The target was a putative acetyltransferase from Gammaproteobacteria.

Target sequence: MAAETLPWSSNHLASAGLAALEDGQVVGGLAAYALRKFEQERSEIYIYDLAVSVEHRRKGIATSLIQELQTIGADCGAYVIFVQADTGPEDEAAIALYSKLGIRENVLHFDIPVRGRDGCGQ

Starting minibinder sequence: RTLLLRFNIPPNREPGEPIYVRIIDLDTGIIYDATVYDPDPDFNADEVEIEIESEDGSEEEKEAVREALRNALRALAPEIRALFFN

Modelled complex:
Amino acid sequence: MAAETLPWSSNHLASAGLAALEDGQVVGGLAAYALRKFEQERSEIYIYDLAVSVEHRRKGIATSLIQELQTIGADCGAYVIFVQADTGPEDEAAIALYSKLGIRENVLHFDIPVRGRDGCGQ
Amino acid sequence: RTLLLRFNIPPNREPGEPIYVRIIDLDTGIIYDATVYDPDPDFNADEVEIEIESEDGSEEEKEAVREALRNALRALAPEIRALFFN
């Protein structure tokens, strides 16, 4: 009934947002994009943002958010969820979480600037 | 009580179309399905209409969930809001 009668229950996911609330207050959130493979009938999910308030950390909220994203991925046919972490000392908790839930890969990240447009009349 | 809000935005959504939110009470497992009417990137969370349905939730619990969703909508960061309204 509820899942069958609601438009958002389709298996077609472009983006996903999750929020965790404790006693009516937002204490954590996750934003993700579905990335479709050009020549394949499957998608990847990229976690764009994941945050839990300092006061509510170490209570399993981030794990619950990612676990629900895993359910969403299974429902929409995604084959993987991936995330990037910065490597500073303040990022050690996030890296530990991701290492617990998934498989760490070693890849190079490059930023390629966008060209051909600016507001200065060039 | 810990609620998990799942925002599923279809890729072909037009501005002004309703947003659908599934709310999962992580302590009880009760699921609420919410519809948020007439949102756009500049919506006022206090003024949007929110409709809650549930097979197992009482009317009192539905009202609490509605207000929790309204609080979440007030707190949306711009990056998350852009994700939901694209």

All structures and effects on binding described here were computed predictions, not measurements.

For L83F, the predicted call on binding was no change from the baseline, initially the starting design. Leu83, in the binder's helix, lay against target Tyr33, and phenylalanine kept that contact while also reaching Ala31. The larger ring apparently fitted but offered no advantage, and it was not retained.

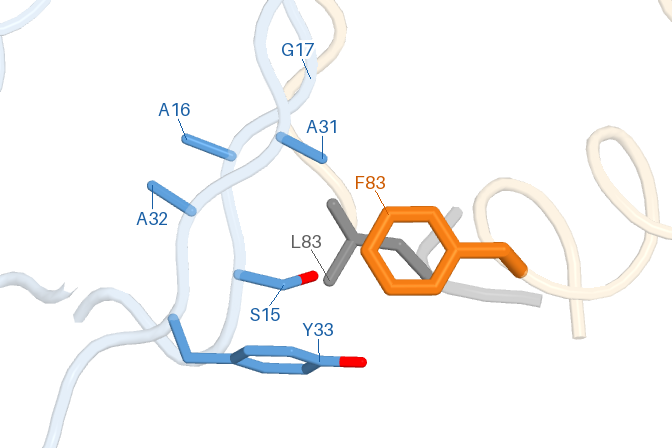
L83F near target Ala31 and Tyr33, with the old side chain gray, the new one orange and target residues blue. These views use one predicted model apiece and draw its polar contacts as dashes; the text follows the consensus of the predictions, so the two can differ.

Carrying A75F, the binder was predicted to engage the target about as strongly as the baseline did. Helix residue Ala75 only grazed target Val26, and phenylalanine found no stable contact, so the added hydrophobic surface seemed to go unused. Alanine was kept.

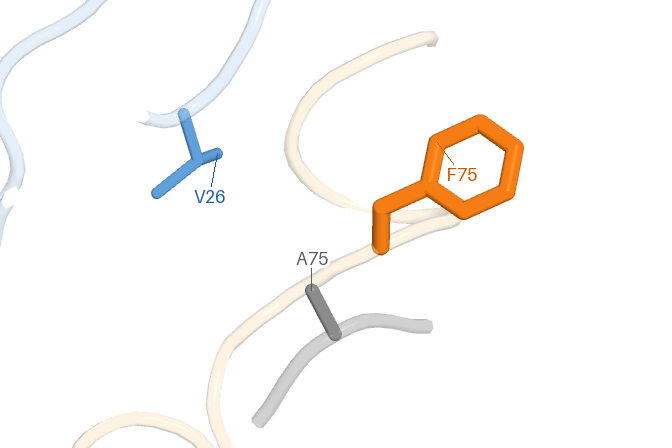
A75F beside target Val26.

Benchmarked against the baseline, the Y20F mutant ranked about equally for predicted binding. Tyr20, on the binder's second strand, rested on target Pro7 and Trp8. Phenylalanine, which lacks the hydroxyl, held neither contact, suggesting that they contributed little. Tyrosine stayed.

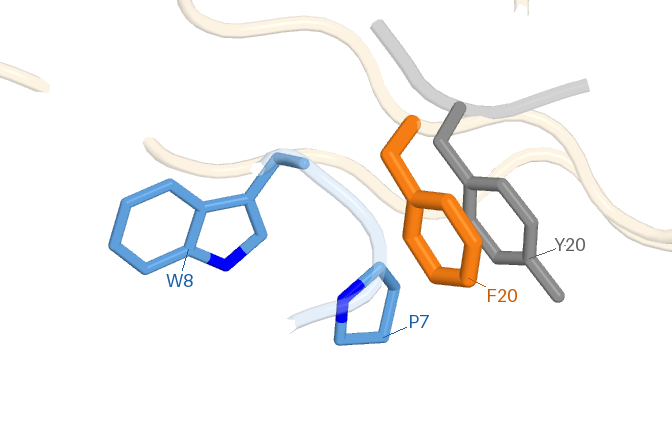
Y20F with target Pro7 and Trp8.

With A72V, predicted binding went down. Ala72 in the binder's helix sat against target Leu21, whereas the valine mutant could not be placed reliably on the target. A branched side chain may have been too bulky for this spot and poorly suited to the helix.

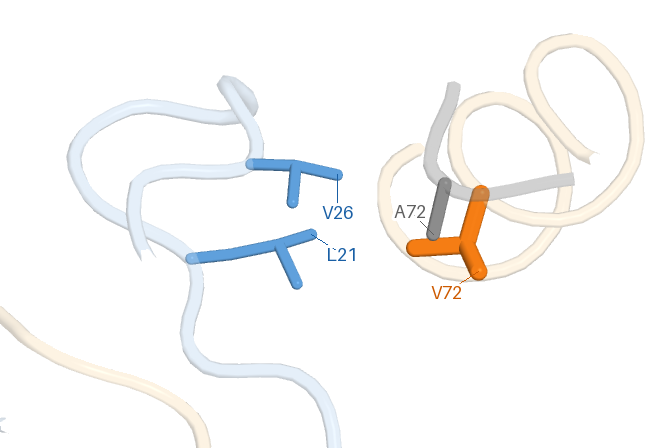
A72V with target Leu21 and Val26.

A mutant carrying L3F, F7L and F84L had a weaker predicted interaction than the baseline. On the binder's first strand, Leu3 and Phe7 had formed backbone hydrogen bonds with target Leu21 and Gly17, respectively, and both Phe7 and helix residue Phe84 had covered Gly17. Glycine leaves room for a flat ring to lie close, so removing both rings may have been costly. However, no dependable complex emerged, and the replacements could not be judged separately.

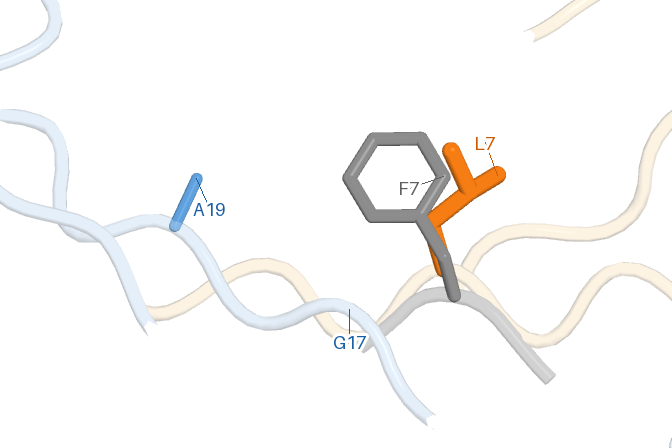
F7L with target Gly17 and Ala19.

Compared with the baseline, F7I alone ranked lower for predicted binding. Isoleucine preserved the backbone hydrogen bond to target Gly17 but lost the side-chain packing there. Elsewhere, binder Leu76 gained contact with target Val26, and binder Asn71 lost its hydrogen bond to the target Gly24 backbone. Hydrophobicity alone appeared insufficient to replace the ring.

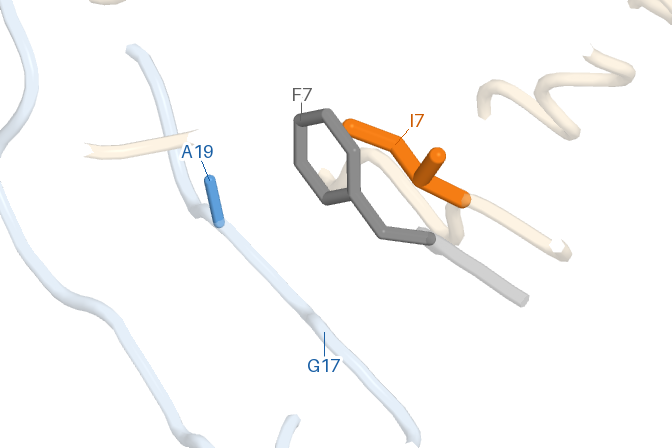
F7I with target Gly17 and Ala19.

For L3F, F7L, L26F and A75I together, the predicted call was reduced binding. Besides the two strand positions, this mutant altered binder loop residue Leu26 and helix residue Ala75, which had only brushed target Ser64 and Val26. Its placement was uncertain. Loss of the Phe7 ring was a plausible cause, although it was not isolated here.

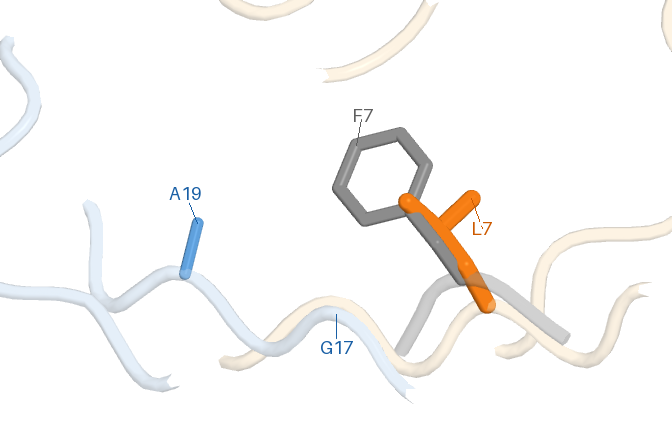
F7L with target Gly17 and Ala19.

Carrying L3R, R6Q and L83V, the binder was expected to bind more weakly than the baseline. Arg6, on its first strand, had lain against target Leu18 and Ile72 and formed a salt bridge with Glu68, which neutral glutamine cannot make. The other replacements put a charge beside target Leu21 and shortened the side chain that had met Tyr33. Without a reliable complex, their individual effects remained unresolved.

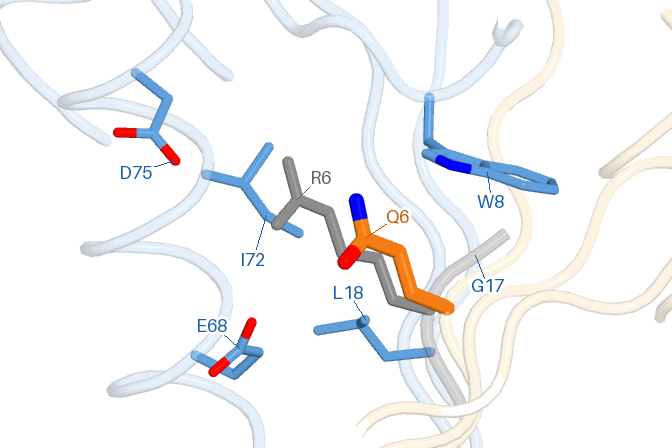
R6Q with target Leu18, Glu68 and Ile72.

Against the baseline, the mutant combining T2R, L5Y, I9L and P11S ranked far lower for predicted binding. Binder Thr2 had hydrogen-bonded to target Glu22, and Leu5 had paired with the Ala19 backbone while contacting Ala19 and Leu21. Binder Ile9 and Pro11 had only skimmed target Ser15 and His12. Tyrosine might have crowded the paired strands, but the mutant gave no trustworthy placement to confirm this.

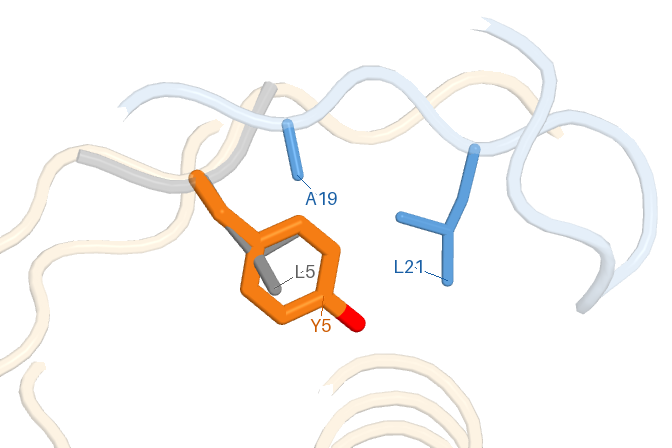
L5Y with target Ala19 and Leu21.

With R1Q, predicted binding went up. Glutamine at the binder's N-terminus kept the backbone-mediated hydrogen bonds that arginine had made with target Asp23, and binder Leu4 gained contact with target Ala20. These small differences did not clearly explain the improvement. This mutant became the baseline.

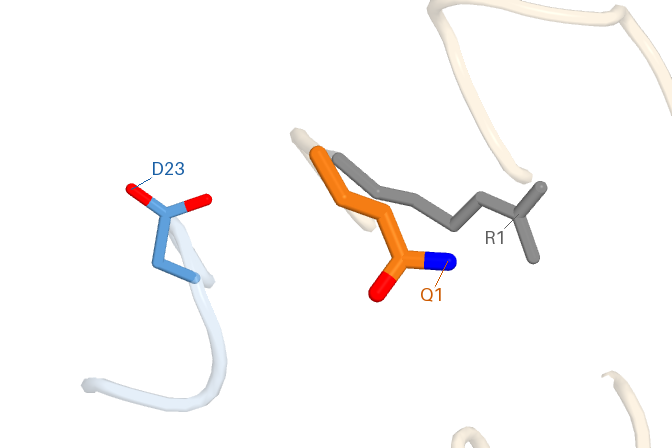
R1Q beside target Asp23.

The binder carrying F7L, L26I, N71L and A75E formed a weaker predicted interaction than the new baseline. Leu7 retained the backbone bond to target Gly17 but no longer covered that residue, as with isoleucine earlier. In the helix, Leu71 could not reproduce asparagine's hydrogen bond to target Gly24. Binder Ile26 still only grazed target Ser64, while binder Glu75 and Leu3 gained packing on target Val26 and Leu21. The losses presumably outweighed these gains.

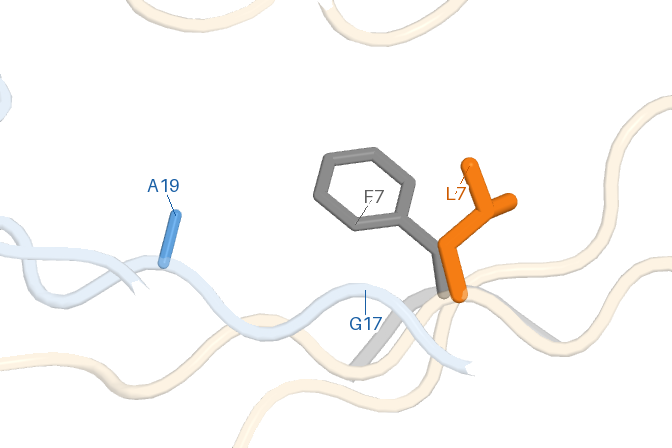
F7L with target Gly17 and Ala19.

Benchmarked against the baseline, the mutant with L4I, L5A, N8L and I9S ranked higher for predicted binding. All four lay on the binder's first strand. Ile4 preserved contacts with target Ala20, Leu65 and Glu68, while Ala5 kept the Ala19 backbone bond but gave up packing on Ala19 and Leu21. Binder Leu3 now contacted target Leu21. Leu8 settled against target Trp8, which asparagine had only brushed in the baseline, and Ser9 formed backbone hydrogen bonds with target Ala14 and Ser15, where isoleucine had held no stable contact. Longer strand pairing may have explained the gain, though no replacement was tested alone. All four were carried forward.

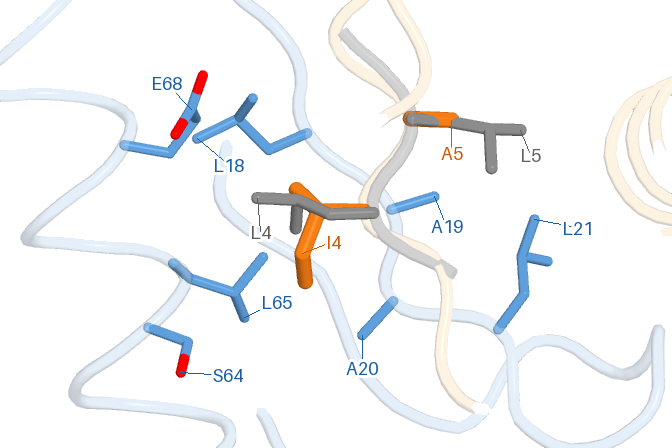
L4I and L5A with target Ala19, Ala20, Leu21, Leu65 and Glu68.

For R6Y, the predicted call was a large drop in binding. Tyrosine still lay against target Leu18 and Ile72 but lost both the packing and the salt bridge with Glu68. Because the hydrophobic contacts survived, the result pointed to the charge pair as an important anchor.

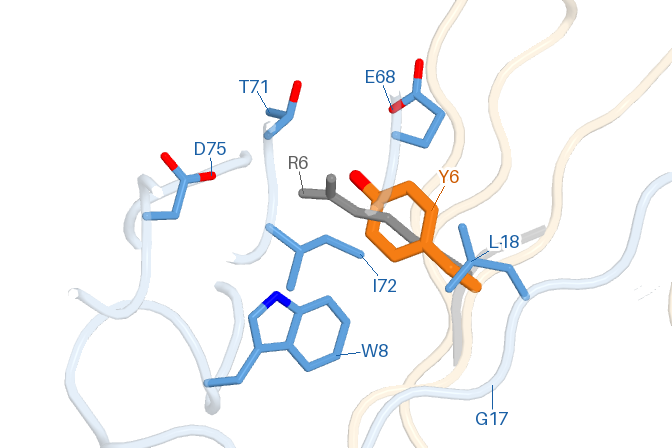
R6Y with target Leu18, Glu68 and Ile72.

Carrying R22I, the binder roughly matched the baseline in predicted strength. Arg22, on its second strand, made only glancing contact with target Trp8, and isoleucine made no lasting one. Little seemed to be at stake, and arginine was kept.

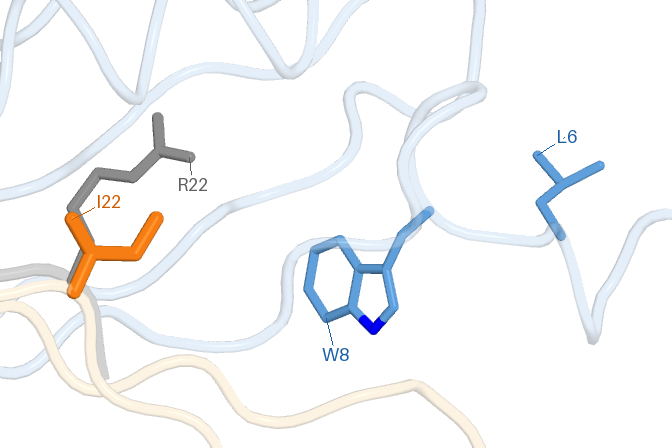
R22I near target Leu6 and Trp8.

Relative to the baseline, the mutant combining the loop replacements P11A, P39F and D56E ranked far higher for predicted binding. Pro11 had rested on target His12, whereas Ala11 formed a backbone hydrogen bond with it. Alanine has the amide hydrogen that proline lacks and a freer backbone, which may have let the pairing extend. Binder positions 39 and 56 had no stable target contact before or after, though indirect effects could not be excluded. Binder Ile4, Leu76 and Leu83 gained contacts with target Ser64, Val26 and Ala16, respectively, while Ile4 left Ala20 and binder Phe84 left Gly17. All three replacements entered the baseline.

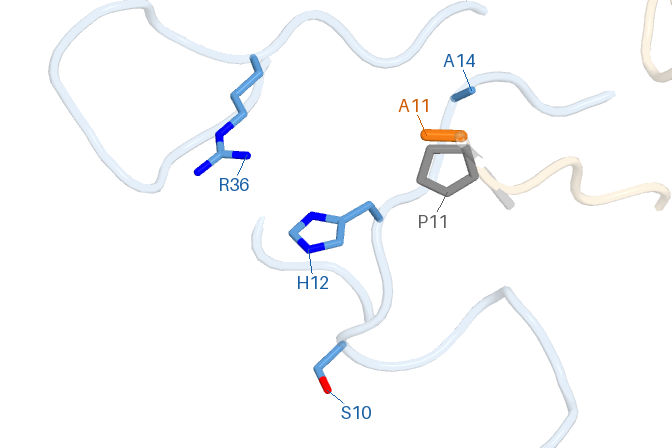
P11A with target His12 and Ala14.

With F7E, predicted binding fell sharply. Glutamate kept neither the packing nor the backbone bond with target Gly17, and the binder adopted a different orientation. A charged side chain was probably hard to accommodate where the ring had lain against the target strand.

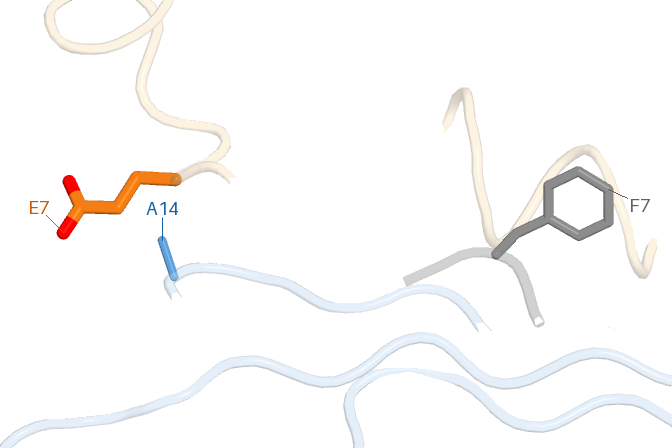
F7E near target Ala14, with the old binder laid onto the new pose.

The binder carrying R22S was predicted to interact about as strongly as the baseline. Arg22 by then rested on target Trp8, and the short serine lost that contact, while binder Arg6 also stopped packing against target Glu68. Like the isoleucine mutant, this suggested that position 22 was peripheral. The baseline was unchanged.

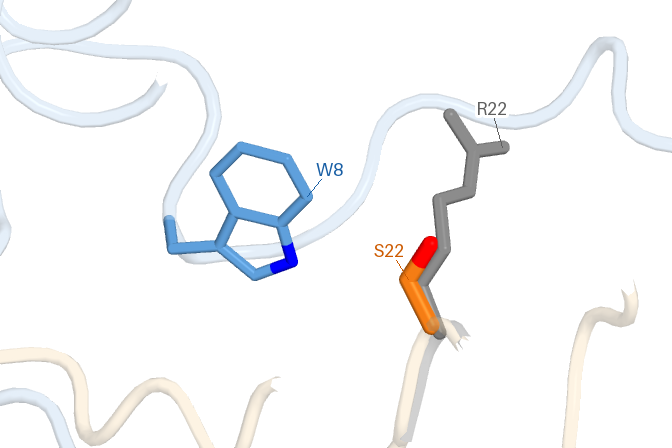
R22S near target Trp8.

Benchmarked against the baseline, the mutant with L8I, A11L and L83I ranked lower for predicted binding. Binder Leu8 had contacted target Leu13, Ala16 and Ile72, but isoleucine reached only Ile72. Binder Ile83 kept the backbone hydrogen bond to target Ser15 but lost leucine's packing on Ser15, Ala16 and Gly17. Binder Leu11 retained the bond to target His12 and added packing on His12 and Ala14. Branching closer to the backbone may have fitted poorly at positions 8 and 83, although neither replacement was isolated.

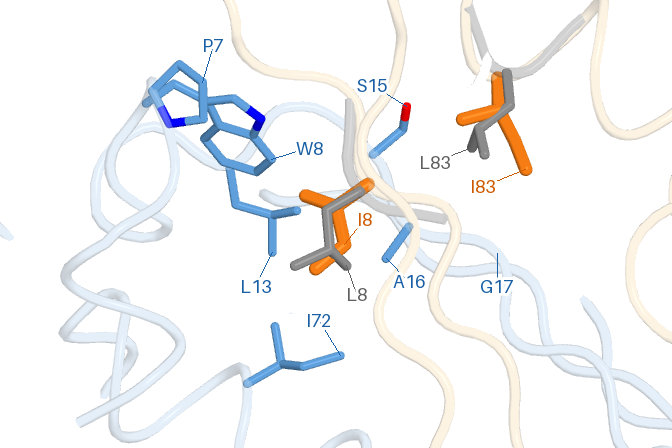
L8I and L83I with target Leu13, Ser15, Ala16, Gly17 and Ile72.

The best design overall carried R1Q, L4I, L5A, N8L, I9S, P11A, P39F and D56E. Its interface was modelled with confidence, and its predicted binding ranked far above that of the starting design.

Final sequence: QTLIARFLSPANREPGEPIYVRIIDLDTGIIYDATVYDFDPDFNADEVEIEIESEEGSEEEKEAVREALRNALRALAPEIRALFFN

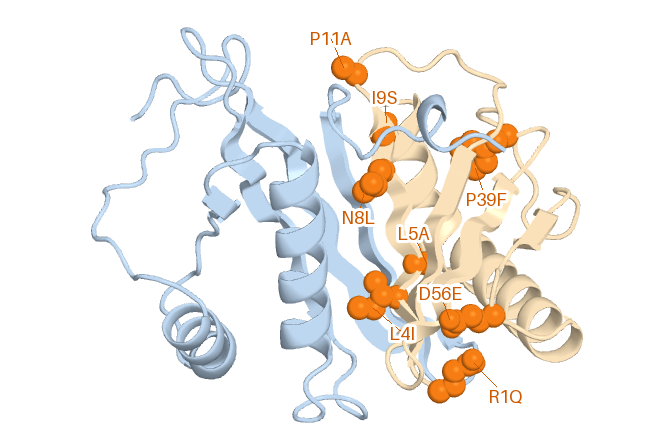
The final complex, with the target pale blue, the binder pale orange and side chains that differ from the start as orange spheres.

For this target, the predictions favored a binder strand pairing through its backbone along target His12 to Asp23, with a non-proline residue at binder position 11. The clearest side-chain preferences were Phe7 over target Gly17 and positively charged Arg6 opposite target Glu68. Evidence from combined replacements also supported aliphatic Ile4 against the target helix at Ser64 to Glu68, Leu8 against target Leu13, Ala16 and Ile72, and small residues at binder positions 5 and 9. In the binder's helix, the favored arrangement had a small Ala72, polar Asn71 bonding to target Gly24, and Leu83 over target Ser15 to Gly17. Glutamine was preferred to arginine at binder position 1, while positions 20, 22 and 75 tolerated the single replacements tried. The predictions argued against aliphatic or acidic residues at binder position 7, loss of the charge at 6, valine at 72 and, more tentatively, isoleucine at 8 and 83.